User: An arginine on one strand of the DUF1425 domain-containing protein from Paraperlucidibaca meets aromatic and charged side chains on a minibinder's helix. These are the sequences.

Target: MNSVNVIDRKMLEQRKTILGTQYDYGKISIGATGASRTATGTLSVHTTIENMTDHTQTLQGRTRFYDENRSPIEDFSAWQRITLPARGSGTYREMSLSNKAGFFYIELKEAQ

Starting binder: MRAVKRVLLDGRPYVLVRDEDGRYSLVPEAEFAAEFPERLPALEALPGDISLEEFVFILWDLARERGARTVTFNYRYPDGSHRNVVPGYEPR

Predicted structure:
């Protein structure tokens, strides 16, 4: 385990209580996120996504990679469509083009 | 839930909060102020208006200080739209 999940049931309930308003944290939960090196040294990243609703959800994900000095080394990857069945799970995966990748961030949004 | 700092992100004011499990969130400042008006003046602000990318660098530093490899945050634009952002880094 090596990820911090901001969107889970415990956090959602605490935030509603503390803020005193209905704070909508979204319809998905981010699960395990990780990274590994391929045989050519490029960085492969992934995150597990869970649909917390009784309805099919369609998301888009993309990733940007940075070298160890926090300089961008590539443009954002193309938006990748991810469809999650009701109460189901999926995985977003992406891989850097460069073997110099050290940092990344994944961005997920609802598909239009 | 602990308020950490005020953040002006892409021109929009937020409060960075951290829960008991160490997870971070950006809460619109107006919503925070409606619930905790006395706590807002005591918070330090990150300098200037920062971009999402600059904020990601801050989160990478926070994650590394705690030995974590990734951190997740959610934020809501004033129009109600959401983004989920998962920064991470290759461990040494």
């Amino acid at each position: 385990m090596n990820s911090v999940n901001v969107i889970d049931r415990k956090m959602l309930e605490q935030r509603k209580t503390i803020l005193g308003t209905q704070y909508d944290y979204g319809k998905i939960s981010i699960g395990a996120t990780g990274a590994s090196r391929t045989a050519t040294g490029t960085l492969s990243v992934h995150t597990t996504i869970e649909n917390m609703t009784d309805h099919t959800q369609t998301l888009q994900g993309r990733t940007r990679f940075y070298d160890e000095n926090r300089s961008p080394i590539e443009d954002f990857s193309a938006w990748q469509r991810i469809t999650l069945p009701a109460r189901g799970s999926g995985t977003y995966r992406e891989m850097s083009l460069s073997n110099k990748a050290g940092f990344f961030y994944i961005e997920l949004k609802e598909a239009q | 839930m602990r308020a950490v700092k005020r953040v002006l992100l892409d021109g929009r004011p937020y409060v960075l909060v951290r829960d008991e499990d160490g997870r971070y969130s950006l809460v619109p400042e107006a919503e925070f102020a409606a619930e905790f008006p006395e706590r807002l003046p005591a918070l330090e602000a990150l300098p200037g208006d920062i971009s999402l990318e600059e904020f990601v660098f801050i989160l990478w530093d926070l994650a590394r200080e705690r030995g974590a490899r990734t951190v997740t945050f959610n934020y809501r634009y004033p129009d109600g739209s959401h983004r989920n952002v998962v920064p991470g880094y290759e461990p040494r």

How is each mutation to the binder judged?

Model: Each design is compared with the template, the best binder so far. All structures and effects on binding are computed predictions, not measurements.

User: What happens with glycine in place of Asp21 and lysine in place of Glu31?

Model: Predicted binding is essentially unchanged. The pose shifts and helix position 31 trades target Tyr23 for Ile18, while loop position 21 makes no lasting contact either way.

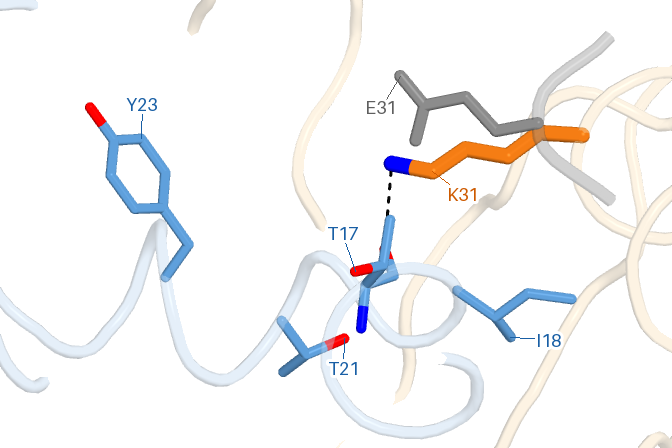
Lysine in place of Glu31 near target Ile18 and Tyr23, with the old side chain gray, the new one orange and target residues blue. The close-ups each come from a single predicted structure, whose polar contacts are dashed; the description keeps to bonds found in a majority of the models.

User: And threonine in place of Glu35?

Model: Predicted affinity holds about steady. The helix glutamate rests against target Leu19, and the shorter threonine loses that contact in a shifted pose, so it seems dispensable.

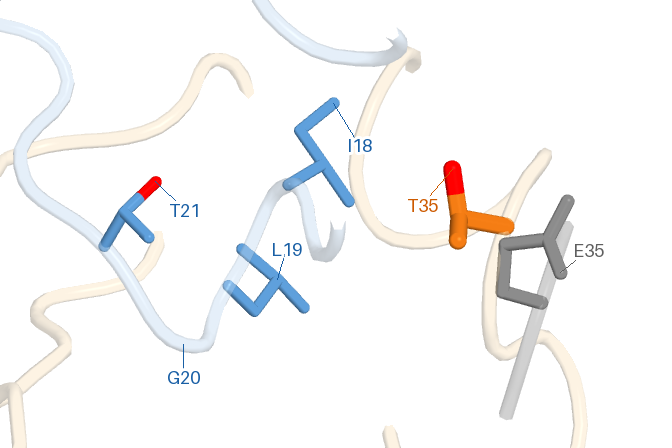
Threonine in place of Glu35, near target Ile18 and Leu19.

User: What about arginine in place of Ala33 with glutamine in place of Thr72?

Model: This design is expected to be a much stronger binder and becomes the template. Helix position 33 has no steady partner before or after. In a shifted pose, strand residue Gln72 keeps threonine's contact with target Ile30, pairs its backbone with target Val4 and hydrogen-bonds to the backbone of target Gly31. Its longer reach may help, though neither mutation is tested alone.

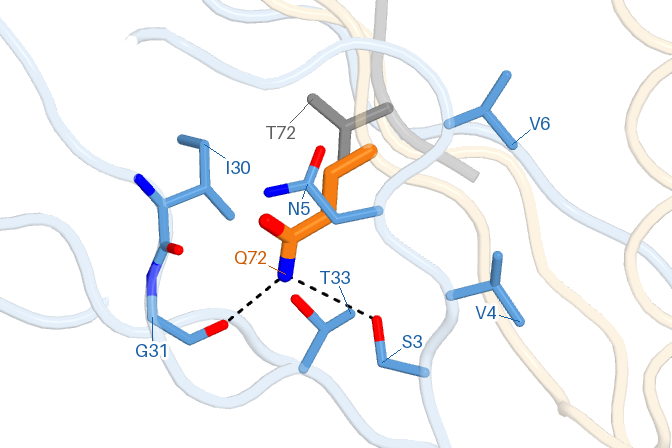
Glutamine in place of Thr72, among target Val4, Ile30 and Gly31.

User: Next door, tryptophan in place of Phe73?

Model: Predicted affinity decreases sharply. Phenylalanine only grazes target Ile7, whereas tryptophan lies against target Val6. Elsewhere, binder Phe57 loses its hydrogen bond to target Arg70, and binder Pro87 leaves target Tyr105. The larger ring may disturb the binder's seating.

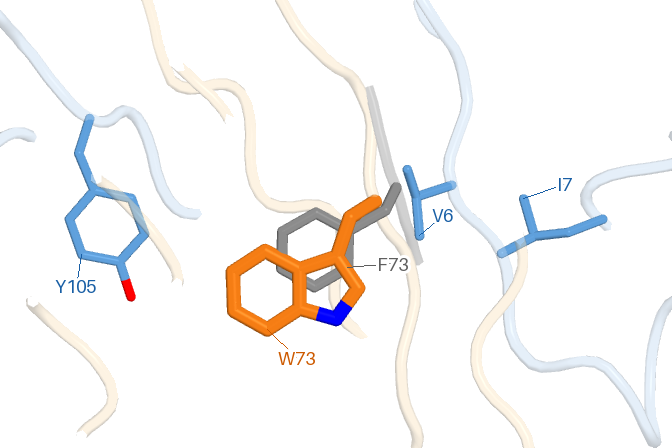
Tryptophan in place of Phe73, with target Val6, Ile7 and Tyr105.

User: Threonine in place of His82?

Model: Predicted binding stays about level. The strand histidine brushes target Leu108, Lys109 and Glu110. Threonine's backbone hydrogen-bonds to that glutamate, with no evident benefit.

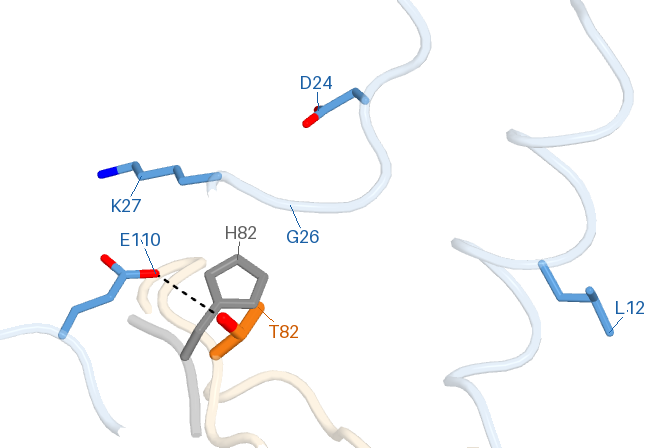
Threonine in place of His82, near target Glu110.

User: How about methionine in place of Phe36 and alanine in place of Leu52?

Model: That is a far poorer predicted binder. Loop position 36 has no steady contact in either form. Helix residue Leu52 presses against target Tyr105, which alanine cannot reach, and binder Pro87 also loses that ring. Reduced nonpolar cover is a plausible cause, but the methionine could contribute.

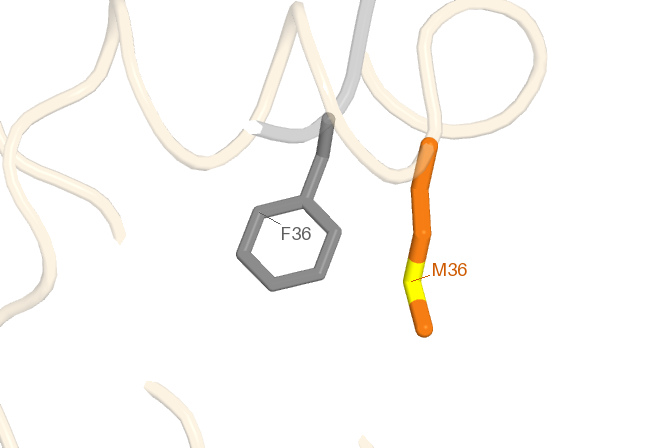
Methionine in place of Phe36, with the old binder overlaid on the new pose and no target residue close enough to draw.

User: Asparagine in place of Thr70, plus arginine in place of Asn74?

Model: Predicted binding is much weaker. Thr70 ties its strand to target Asn2, Ser3 and Val4 through hydrogen bonds and touches target Thr33; asparagine keeps none of this. Position 74 moves from skimming target Ile7 to meeting Tyr25, and the pose shifts. Disrupted strand pairing may be responsible, through either mutation.

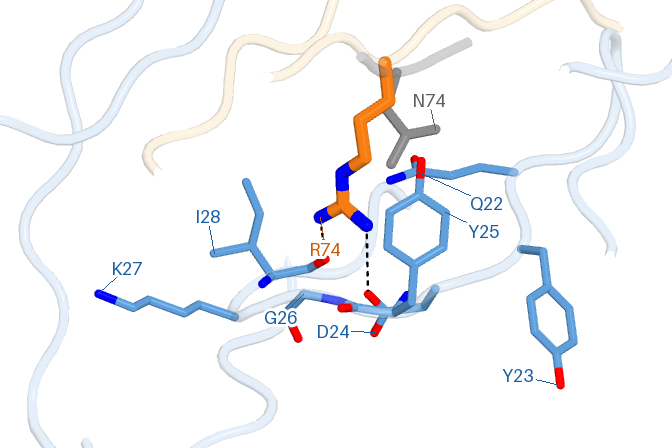
Arginine in place of Asn74, near target Tyr25.

User: What does arginine in place of Phe57 do?

Model: Predicted affinity increases, and this becomes the template. The helix phenylalanine leans on target Tyr66 and hydrogen-bonds through its backbone to target Arg70. Arginine gives up the ring contact and bonds to Arg70's backbone instead, while binder Glu53 gains a hydrogen bond to target Tyr105. A long hydrogen-bond donor seems to suit this spot despite the nearby positive charge.

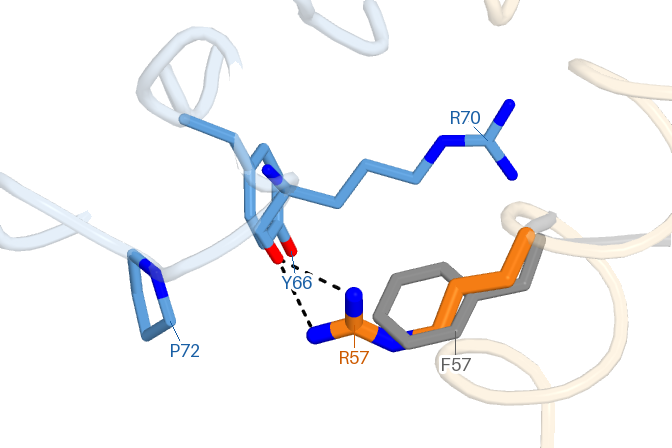
Arginine in place of Phe57, with target Tyr66, Arg70 and Pro72.

User: Lysine in place of Gly67?

Model: There is little change in predicted binding. Neither residue engages the target from this loop.

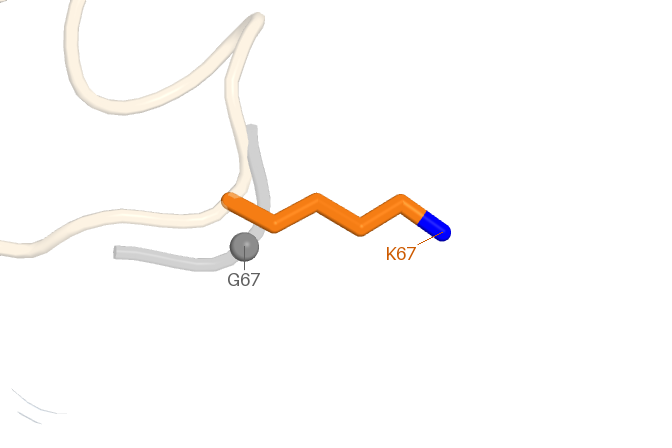
Lysine in place of Gly67, with no target residue close enough to draw.

User: Leucine in place of Glu31 together with histidine in place of Phe73?

Model: Predicted binding is greatly reduced. Glu31 scarcely reaches target Lys10, whereas leucine meets target Arg15 and Leu19. Histidine keeps the contact phenylalanine now makes with target Val6, but binder Leu26 loses its backbone pairing with target Ile7 and Arg9. Both replacements for Phe73 appear in poorer designs, suggesting that phenylalanine fits best, although leucine may share the blame here.

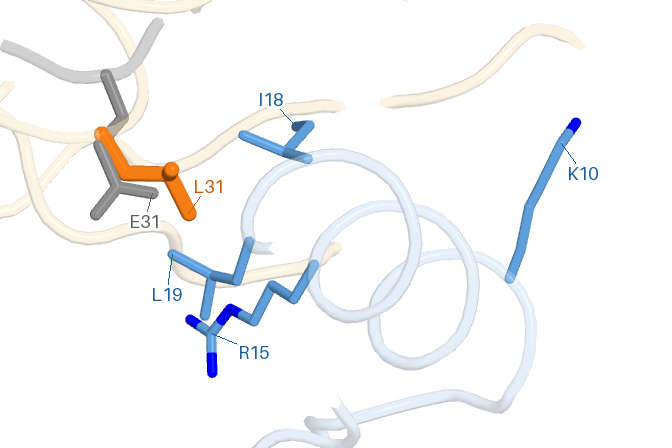
Leucine in place of Glu31, near target Arg15 and Leu19.

User: Glutamine in place of the binder's Arg64?

Model: Predicted affinity is much the same. This helix arginine sits near the like charge of target Arg70, and glutamine offers a hydrogen bond instead. The repulsion apparently costs little.

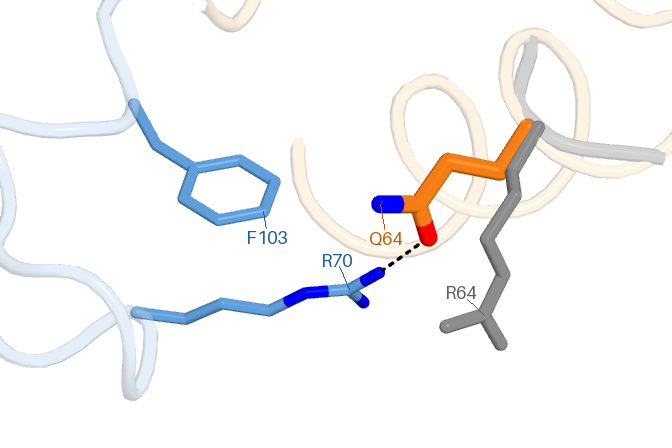
Glutamine in place of Arg64, with target Arg70 and Phe103.

User: And valine in place of Glu90?

Model: This is a better predicted binder and is carried forward as the template. Both loop residues touch target Ala35 and Leu43 and pair with the backbone of target Gly102, though valine drops a backbone hydrogen bond to target Arg37. A nonpolar side chain probably suits that greasy patch better than a charge. Elsewhere, binder Asp19 and Ser25 gain polar contacts with target Arg9.

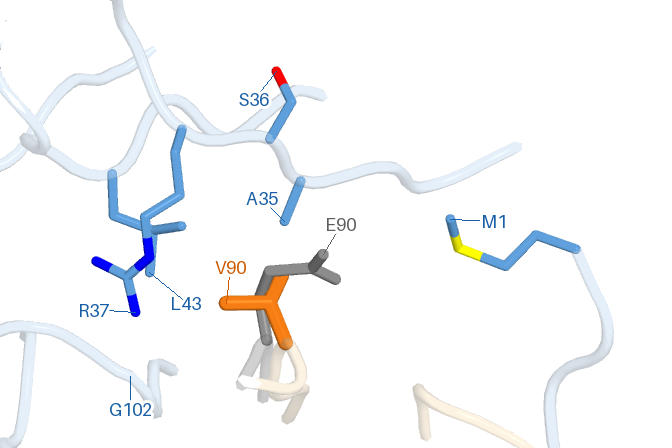
Valine in place of Glu90, among target Ala35, Arg37, Leu43 and Gly102.

User: Glutamate in place of Ala30, with leucine in place of Phe55?

Model: Predicted binding hardly moves. Neither helix position has a steady target contact before or after. Binder Asp19 and Ser25 lose their bonds to target Arg9, so those may not be essential.

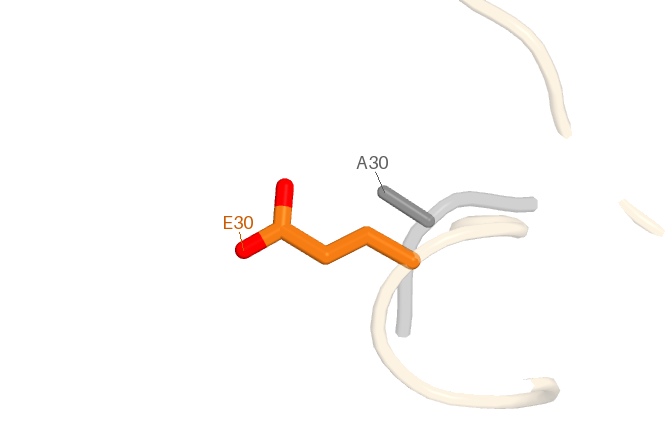
Glutamate in place of Ala30, with no target residue close enough to draw.

User: Lysine in place of Leu43 and arginine in place of Asn74?

Model: The design is expected to be a weaker binder. Helix position 43, previously without a partner, reaches target Asp24. In this template Asn74 pairs with the backbone of target Val6 and Asp8 and touches Ile7, while arginine merely brushes target Asp24, Tyr25 and Gly26. Lost pairing may explain the drop, but arginine is never tested alone.

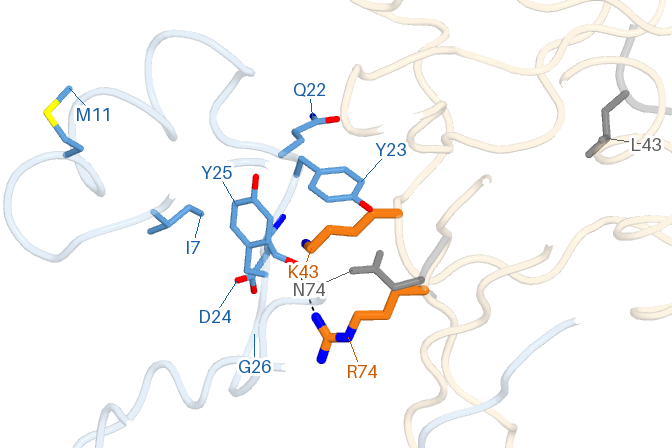
Arginine in place of Asn74 and lysine in place of Leu43, near target Ile7, Asp24 and Tyr25.

User: What about leucine in place of Arg18, again with lysine in place of Leu43?

Model: Predicted affinity decreases steeply. Neither strand position 18 nor helix position 43 holds the target before or after. Binder Asp19 loses its salt bridges to target Arg9 and Lys16, but the contacts don't fully explain so large a fall.

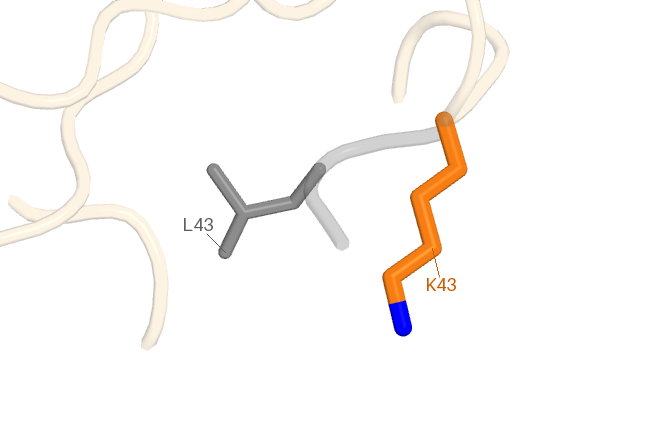
Lysine in place of Leu43, with no target residue close enough to draw.

User: Arginine in place of Ser25?

Model: Predicted binding is weaker. The strand serine nestles against target Arg9 and hydrogen-bonds to it. Arginine finds no steady partner, the pose shifts and binder Asp19 loses its salt bridges. A bulky positive side chain probably sits badly beside Arg9.

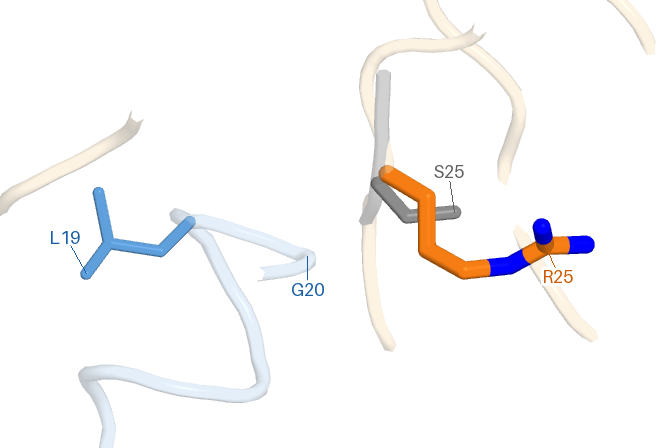
Arginine in place of Ser25 near target Leu19 and Gly20, with the old binder overlaid on the new pose.

User: Which design is best overall?

Model: The template carrying Arg33, Arg57, Gln72 and Val90. Its modelled interface is confident, and its predicted binding is far stronger than the starting binder's.

Final binder: MRAVKRVLLDGRPYVLVRDEDGRYSLVPEAEFRAEFPERLPALEALPGDISLEEFVRILWDLARERGARTVQFNYRYPDGSHRNVVPGYVPR

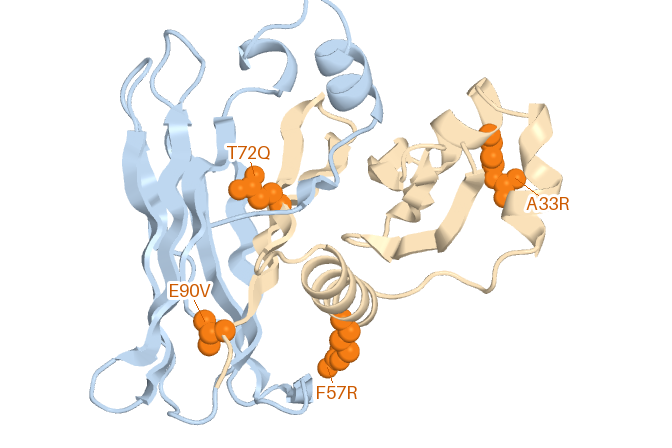
The final complex, with the target pale blue, the binder pale orange and the changed side chains as orange spheres.

User: So what does this target want?

Model: The predictions favor backbone pairing along its exposed strands. Binder Leu26, Thr70, Gln72 and Asn74 follow the target from Val4 to Arg9, with Phe73 against target Val6. Binder Asn84, Val86, Gly88 and Val90 follow it from Leu108 back to Gly102.

They also favor nonpolar side chains at binder positions 52, against target Tyr105, and 90, against target Ala35 and Leu43. Around target Arg70, the binder keeps aromatic Trp60 and acidic Asp61, both untested, and does better with arginine at 57. Small, polar Ser25 suits target Arg9.

They argue against tryptophan at binder position 73 and arginine at 25. Shrinking Leu52, replacing Thr70 or Asn74, and lysine at 43 also look risky, though each is seen only alongside another mutation.